# Nanobody substitutions against a TF-B3 domain-containing protein

Target, a TF-B3 domain-containing protein from Saliceae (possibly one domain of it): MEAVNKVLSNSDTANKRLEFPVRSLQAFPMPDGQNSMEFVAFDRLQKPWKFKVSIRNEGRYPKPWLNGEWDDYVHEKGLKKGDKVIFTMDDQENGDRIYYIRAERKLFGKQKAVSFGAVKKFSQVE

Starting binder, a 113-residue nanobody: QVQLQESGGGLVQAGGSLRLSCAASGNPSDLDVIGWYRQAPGKEREFVAAITRSGIKRYADSVKGRFTISRDNAKNTVYLQMNSLKPEDTAVYYCASTARRYWGQGTQVTVSS

Predicted starting complex, target first:
Amino acid sequence: MEAVNKVLSNSDTANKRLEFPVRSLQAFPMPDGQNSMEFVAFDRLQKPWKFKVSIRNEGRYPKPWLNGEWDDYVHEKGLKKGDKVIFTMDDQENGDRIYYIRAERKLFGKQKAVSFGAVKKFSQVE
Amino acid sequence: QVQLQESGGGLVQAGGSLRLSCAASGNPSDLDVIGWYRQAPGKEREFVAAITRSGIKRYADSVKGRFTISRDNAKNTVYLQMNSLKPEDTAVYYCASTARRYWGQGTQVTVSS
């Protein structure tokens, strides 16, 4: 099941947080009386990333945003404005939810799944 | 603050087995996920395996089927059972906290052919 699907803005890559639509909050159940929750997502290489979803009220509408290891993920994968980030979830029979994260980048005007970690490995550059 | 200490490394023949331990202490929110990483000479550190507090396990493709990660939450200790070891598994093995903010000092694993 899809949890979040977002084309990254400048703010998403620069401000150490990902904003996402309020409708996606259904994927991130909040404990009673709390405006945040933490979860772990696994990337395509099975590497774990811990994120925090928070709800901010601004004006008339809540503004959900995600941080935690988001900035580290952006830098490790080399994400830029215009890249797409996708969170998915798999509900287990025992009631556990497993989250996954991947990213996609348009190449030559077409969107393709790209192994961002493999690209960094090929460059071997710090 | 988190402290992590690896143990159990050593020299083993190809096809052999080793069991690594990672004793962890500190802030529980930094210990939700504990992962094993390894670094061979001249290479970048790479992911090996991870386990969550709830017992969800993930493995790098290169070790899947040969390595098993487990966790004792009461002792805050994570284990890596390494079977069918190959010379390419030779590396320093590190355990790391959830955000990889804290690392152990590493334990050497050497697999001779």

The target's site comprises strand residues Val40, Phe42, Gln46, Lys47, Pro48, Trp49, Lys50, Asp96, Ile98 and Tyr100, plus loop residues Leu45 and Glu69. Numbering is sequential along each chain, not by an antibody scheme.

Nothing here is measured: every structure and outcome is a computed prediction. Each step is compared with the current lead, initially the starting binder.

## Step 1: Arg58Asn

Q: Binder Arg58, in CDR2, packs against target Phe42 and Gln46 and hydrogen-bonds to Gln46 and Tyr100. Judge Arg58Asn: does predicted binding drop?

A: Yes, sharply, and no reliable pose emerges. Asparagine can form hydrogen bonds, but is probably too short to reach both partners.

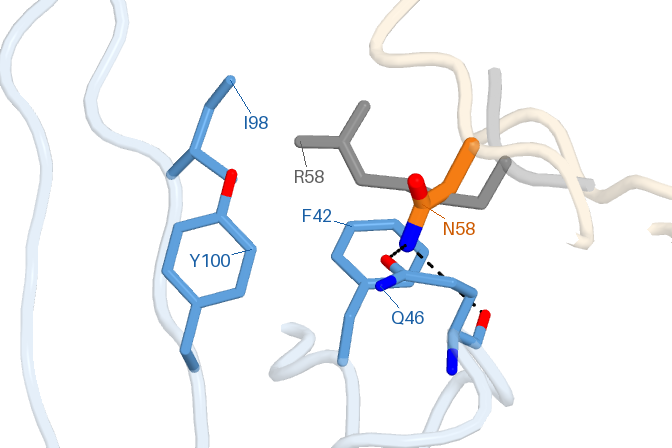
Arg58Asn near target Phe42, Gln46 and Tyr100, with the old side chain gray, the new one orange and target residues blue. Only one of the repeated predictions is pictured each time, with dashes for its possible hydrogen bonds; a bond that most other predictions lack is treated as absent in the text.

## Step 2: Ala50Glu + Thr98Tyr

Q: Binder Ala50 (CDR2) rests on target Pro48, and binder Thr98 (CDR3) on target Lys50. Would Ala50Glu + Thr98Tyr likely compromise the binder's hold?

A: Yes, the predicted hold is far weaker, and the placement is uncertain. Both replacements are larger and may crowd the interface, but neither can be blamed individually.

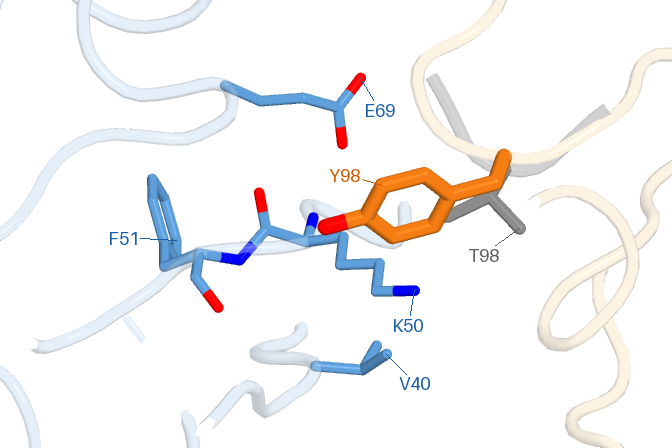
Thr98Tyr, overlaid on the earlier pose, near target Val40, Lys50 and Glu69.

## Step 3: Arg58Gly

Q: Does predicted binding survive Arg58Gly, which removes the binder side chain contacting target Phe42, Gln46 and Tyr100?

A: No, it weakens greatly, with no dependable pose. Together with the asparagine result, this suggests that arginine's reach and hydrogen-bonding tip matter here.

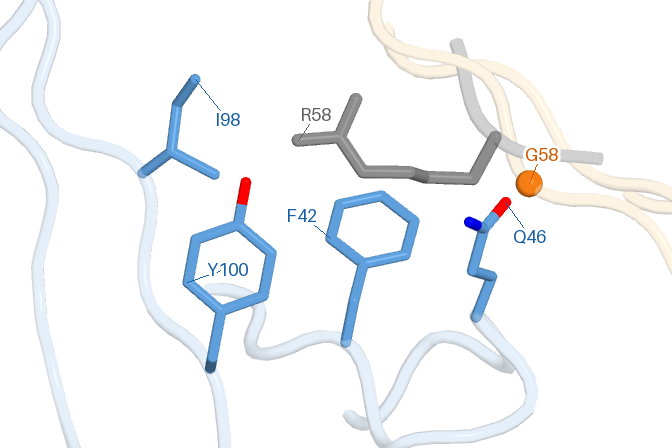
Arg58Gly beside target Phe42, Gln46 and Tyr100.

## Step 4: Ala50Phe

Q: Binder Ala50 offers target Pro48 just a methyl group. Does Ala50Phe lose or gain predicted affinity?

A: It loses a great deal, and the model cannot settle on a pose. Aromatic rings often pack well against proline, but this spot probably lacks room for one.

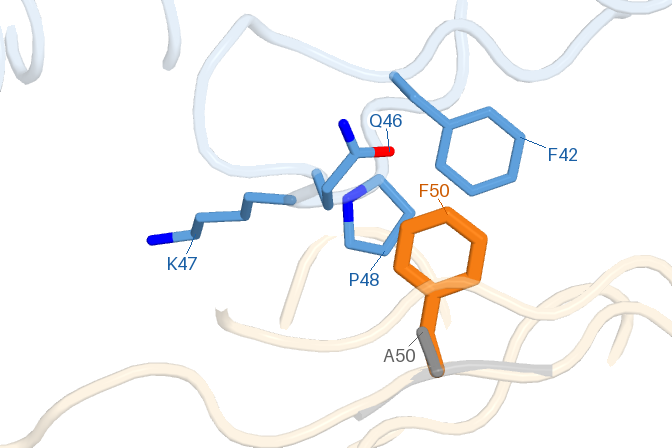
Ala50Phe, overlaid on the earlier pose, near target Phe42, Gln46 and Pro48.

## Step 5: Ile56Val

Q: Binder Ile56, in CDR2, lies against target Phe42 and Ile98. Judge Ile56Val: does predicted binding drop?

A: No, it holds about steady. Valine keeps both hydrophobic contacts, which likely explains the tolerance, although binder framework Tyr37 leaves target Lys47. The current lead stays.

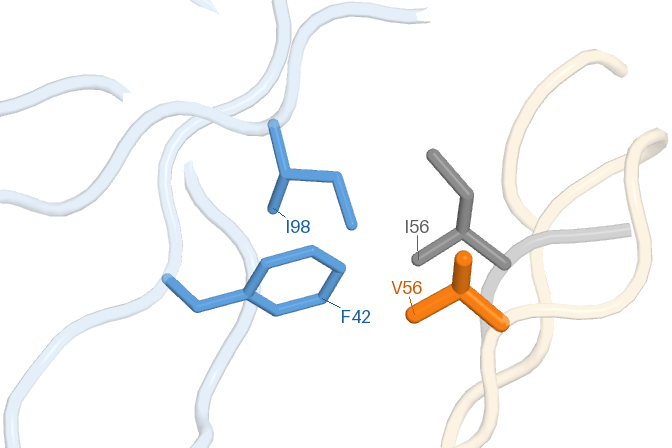
Ile56Val beside target Phe42 and Ile98.

## Step 6: Thr52Tyr + Tyr59Asn

Q: In the binder's CDR2, Thr52 grazes target Phe42 and Tyr59 grazes target Gln46. Would Thr52Tyr + Tyr59Asn likely compromise the hold?

A: Yes, the modelled hold weakens, and no trustworthy pose appears. Such light contacts explain little, and this pair alone cannot separate adding one ring from removing another.

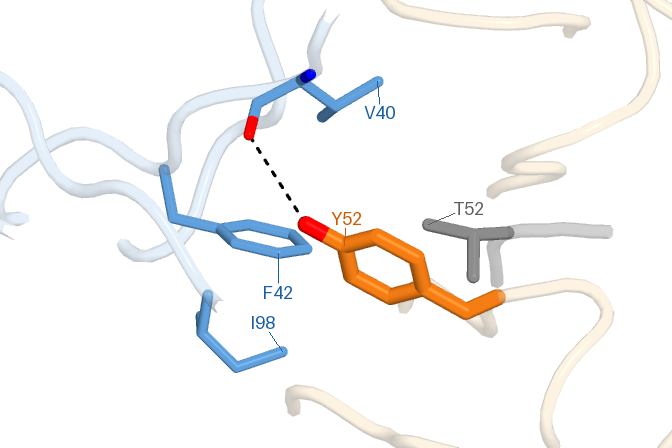
Thr52Tyr near target Val40, Phe42 and Ile98.

## Step 7: Ala99Ser

Q: Binder Ala99, in CDR3, touches target Glu69. Does predicted binding survive Ala99Ser?

A: Yes, essentially intact. Serine still touches Glu69, while binder Arg100 loses its packing on target Trp49. A small hydroxyl seems to fit without adding an advantage, so the substitution is not kept.

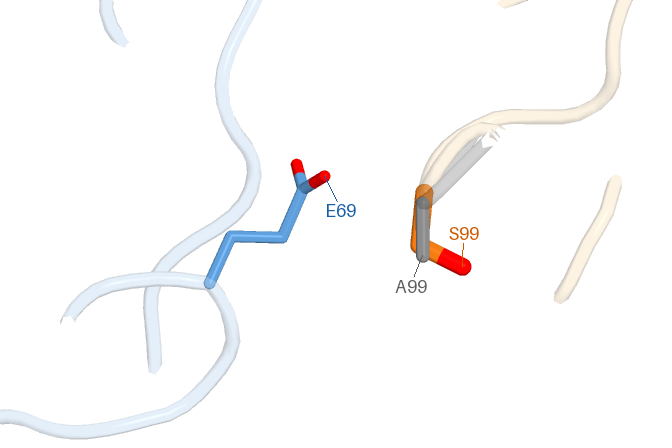
Ala99Ser beside target Glu69.

## Step 8: Val33Asp + Ala50Phe

Q: Binder Val33 (CDR1) packs against target Val40 and Pro48, and binder Ala50 shares Pro48. Does Val33Asp + Ala50Phe lose or gain predicted affinity?

A: It loses heavily, leaving no credible pose. A charge on this nonpolar patch could be costly, but Ala50Phe alone already causes a large predicted loss, so aspartate's share is unknown.

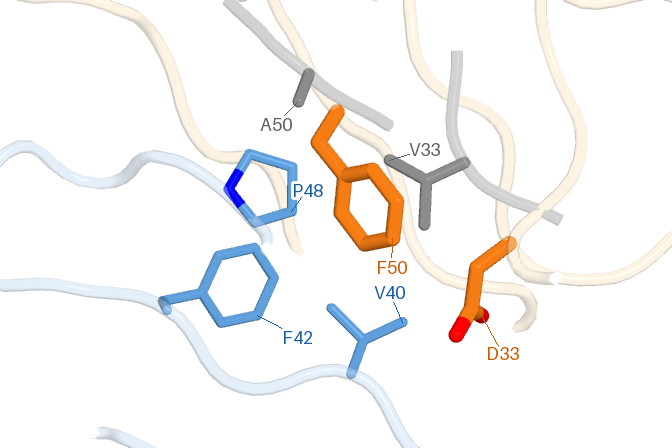
Val33Asp + Ala50Phe near target Val40, Phe42 and Pro48.

## Step 9: Ser29Pro

Q: Binder Ser29, in CDR1, makes a backbone hydrogen bond to target Lys50. Judge Ser29Pro: does predicted binding drop?

A: No, it stays about level. Proline makes no lasting target contact, and binder Tyr37 and Arg100 stop packing on target Lys47. These contacts appear dispensable, but the current lead is unchanged.

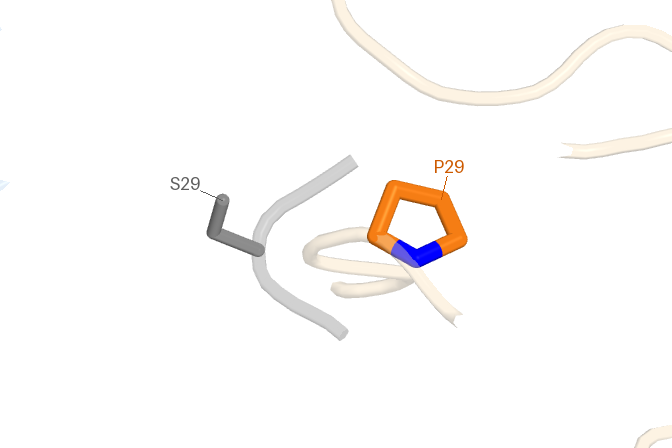
Ser29Pro, with the old binder overlaid on the new pose and no target residue near enough to draw.

## Step 10: Asp32Gly + Ala99Val

Q: Binder Asp32 (CDR1) forms a salt bridge with target Lys50 and sits near the like-charged target Glu38, while binder Ala99 meets target Glu69. Would Asp32Gly + Ala99Val likely compromise the hold?

A: Yes, severely in the prediction, with no convincing pose. Glycine cannot make the salt bridge, and branched valine may crowd Glu69. Either or both could be responsible.

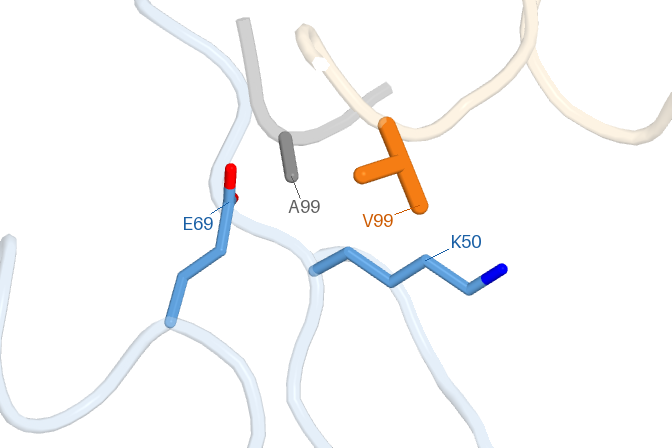
Ala99Val near target Lys50 and Glu69.

## Step 11: Thr52Tyr

Q: Binder Thr52 only brushes target Phe42. Does predicted binding survive Thr52Tyr on its own?

A: No, it falls steeply, and the pose is unresolved. Tyrosine is probably too bulky here, which could also account for step 6. A light contact need not mean spare room.

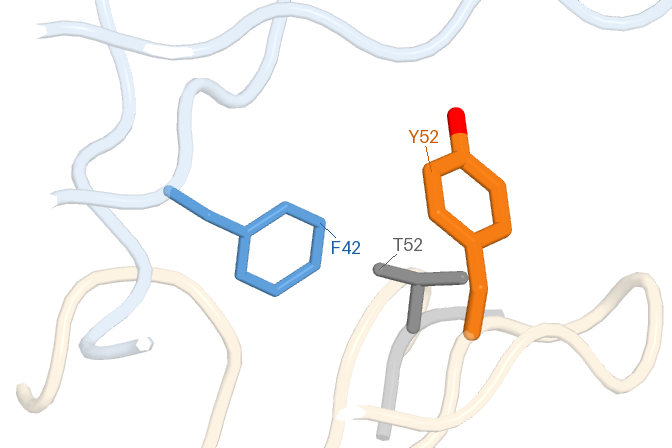
Thr52Tyr beside target Phe42.

## Step 12: Ser29His + Asp32Leu

Q: Both binder residues engage target Lys50, Ser29 through its backbone and Asp32 through its charge. Does Ser29His + Asp32Leu lose or gain predicted affinity?

A: It loses substantially, and the binder finds no clear placement. Since position 29 tolerates proline, the missing salt bridge is the likelier cause, though histidine is not tested alone.

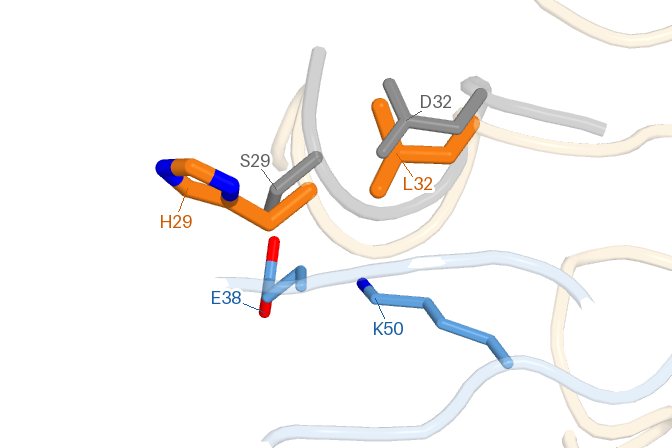
Ser29His + Asp32Leu near target Glu38 and Lys50.

## Step 13: Ile56Ser + Tyr59Trp

Q: Binder Ile56 packs against target Phe42 and Ile98, and binder Tyr59 skims target Gln46. Judge Ile56Ser + Tyr59Trp: does predicted binding drop?

A: No, it is about the same, though the pose shifts. Binder Ser56 just grazes target Ile98, and Trp59 has no stable contact. Binder Ser54 gains a hydrogen bond to target Asp96, and binder Arg58 packs on target Tyr100. Meanwhile, binder Tyr37, Ala50 and Arg100 lose their packing on target Lys47, Pro48 and Trp49, respectively. Gains and losses may cancel, and the pair is not kept.

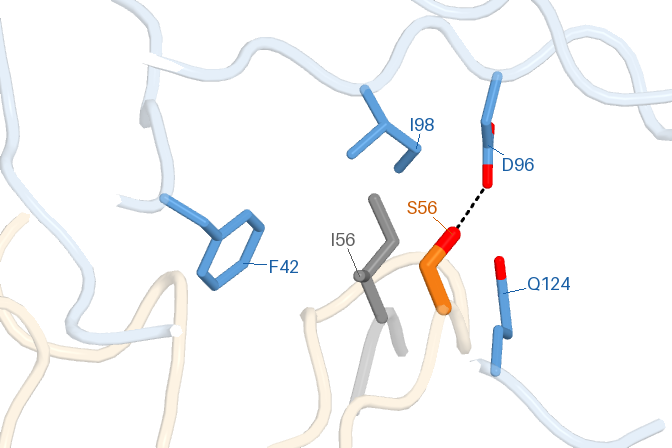
Ile56Ser near target Phe42, Asp96 and Ile98.

## Step 14: Ile56Phe

Q: Would Ile56Phe, which puts a ring where binder Ile56 meets target Phe42 and Ile98, likely compromise the hold?

A: Unlikely; the predicted hold tightens, and this variant becomes the current lead. Phe56 keeps both partners. Binder Ser54 bonds to target Asp96 and binder Arg58 packs on target Tyr100, while binder Tyr37 and Arg100 release target Lys47 and Trp49, respectively. Those changes also occur in step 13 without benefit, so the ring's broader hydrophobic surface may be what helps.

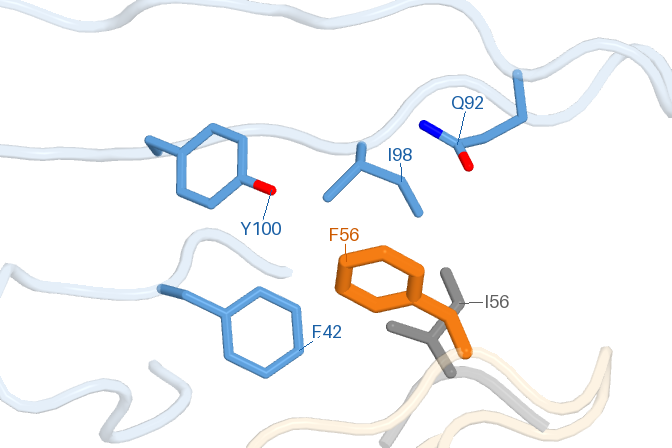
Ile56Phe near target Phe42, Ile98 and Tyr100.

## Step 15: Asp32Phe

Q: In the current lead, binder Asp32 still pairs with target Lys50. Does predicted binding survive Asp32Phe?

A: No, it weakens. The salt bridge disappears, and the ring makes only glancing contact with target Val40. This isolated substitution supports a role for the negative charge, consistent with steps 10 and 12.

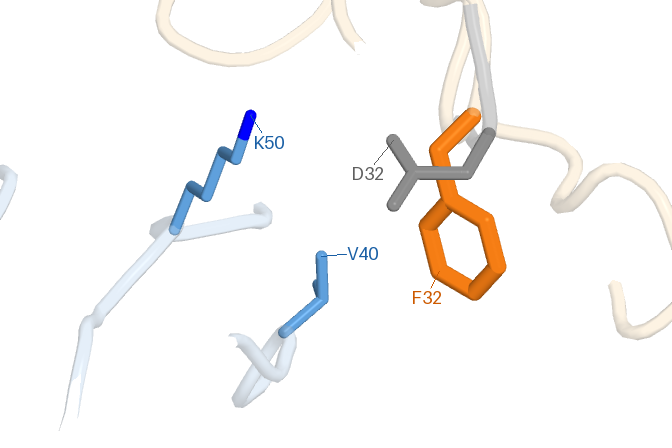
Asp32Phe near target Val40 and Lys50.

## Step 16: Phe56Ile + Arg101Lys

Q: Binder Phe56 lies on target Phe42 and Ile98, whereas binder Arg101, in CDR3, has no persistent target contact. Does Phe56Ile + Arg101Lys lose or gain predicted affinity?

A: It gains, and becomes the current lead. Ile56 keeps both partners, Lys101 also lacks a steady contact, and the binder's Ser54 bond to target Asp96 and Arg58 packing on target Tyr100 disappear. With isoleucine restored, only Arg101Lys separates this design from the start, so it earns the credit for that comparison. The contacts do not explain why.

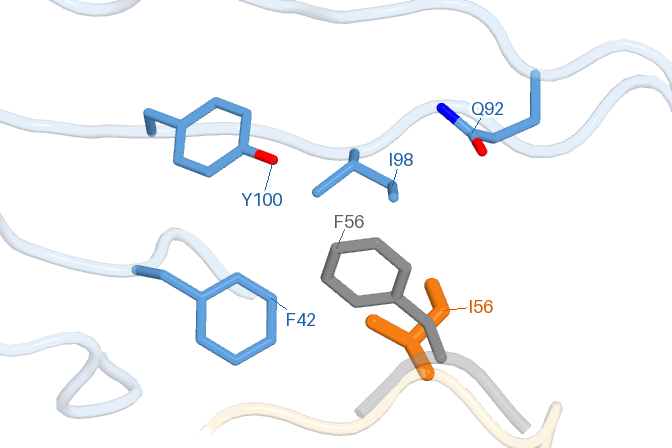
Phe56Ile near target Phe42, Ile98 and Tyr100.

## Step 17: Ile56Val + Ala99Ile

Q: Binder Ile56 contacts target Phe42 and Ile98, and binder Ala99 contacts target Glu69. Judge Ile56Val + Ala99Ile: does predicted binding drop?

A: Yes, by a wide margin. Val56 retains its partners, and binder Ile99 touches target Lys50 as well as Glu69. Ile56Val is neutral in step 5, so suspicion falls on Ala99Ile, whose nonpolar bulk may sit poorly against these charged residues.

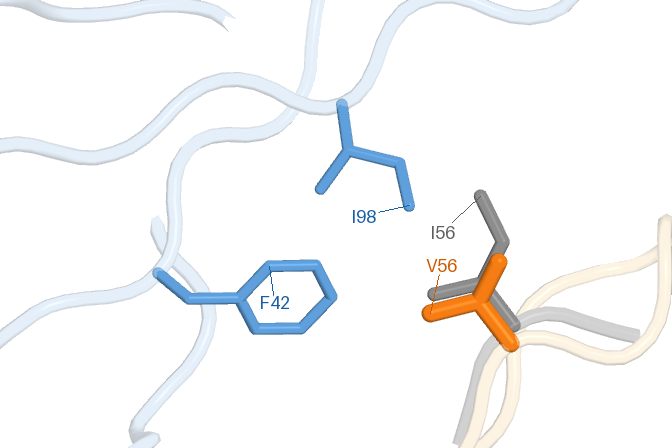
Ile56Val beside target Phe42 and Ile98.

## The final design

The best design overall comes from step 16: QVQLQESGGGLVQAGGSLRLSCAASGNPSDLDVIGWYRQAPGKEREFVAAITRSGIKRYADSVKGRFTISRDNAKNTVYLQMNSLKPEDTAVYYCASTARKYWGQGTQVTVSS

It differs from the start only by Arg101Lys, yet its predicted binding is far better. The modelled interface is moderately confident.

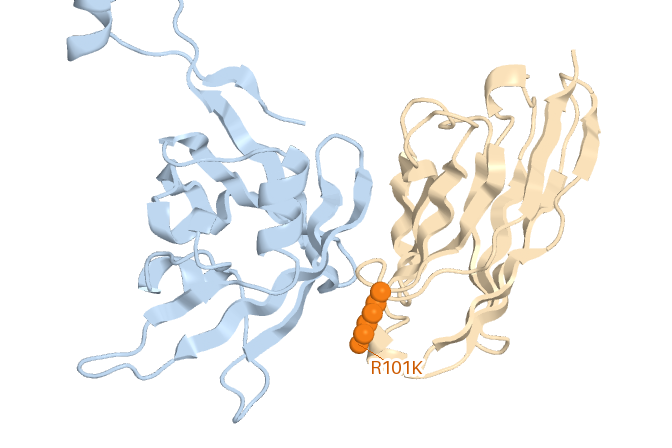
The final complex, with the target pale blue, the binder pale orange and the side chain that differs from the start as orange spheres.

## What this target wants

The predictions favor a long hydrogen-bonding arginine at binder position 58, reaching target Gln46 and Tyr100, and an aspartate at binder position 32, paired with target Lys50. Binder Val33, framework Phe47 and Ala50 supply nonpolar packing around target Pro48. Binder Thr98 rests on target Lys50, and binder Arg100 forms a salt bridge with target Glu69 and a hydrogen bond to the Pro48 backbone. Val33, Phe47, Thr98 and Arg100 are never varied alone, so their roles rest on the modelled contacts.

Binder position 56, facing target Phe42 and Ile98, is accommodating: valine matches isoleucine, and phenylalanine improves on it in the starting background. Lysine is favored over arginine at binder position 101, for reasons unknown, and is untested alongside Phe56.

Elsewhere on the binder, the predictions favor small side chains: alanine at 50, threonine at 52, and alanine or serine at 99. They argue against rings at 50 and 52, shortening Arg58, removing the charge at 32 and, less certainly, branched hydrophobic residues at 99.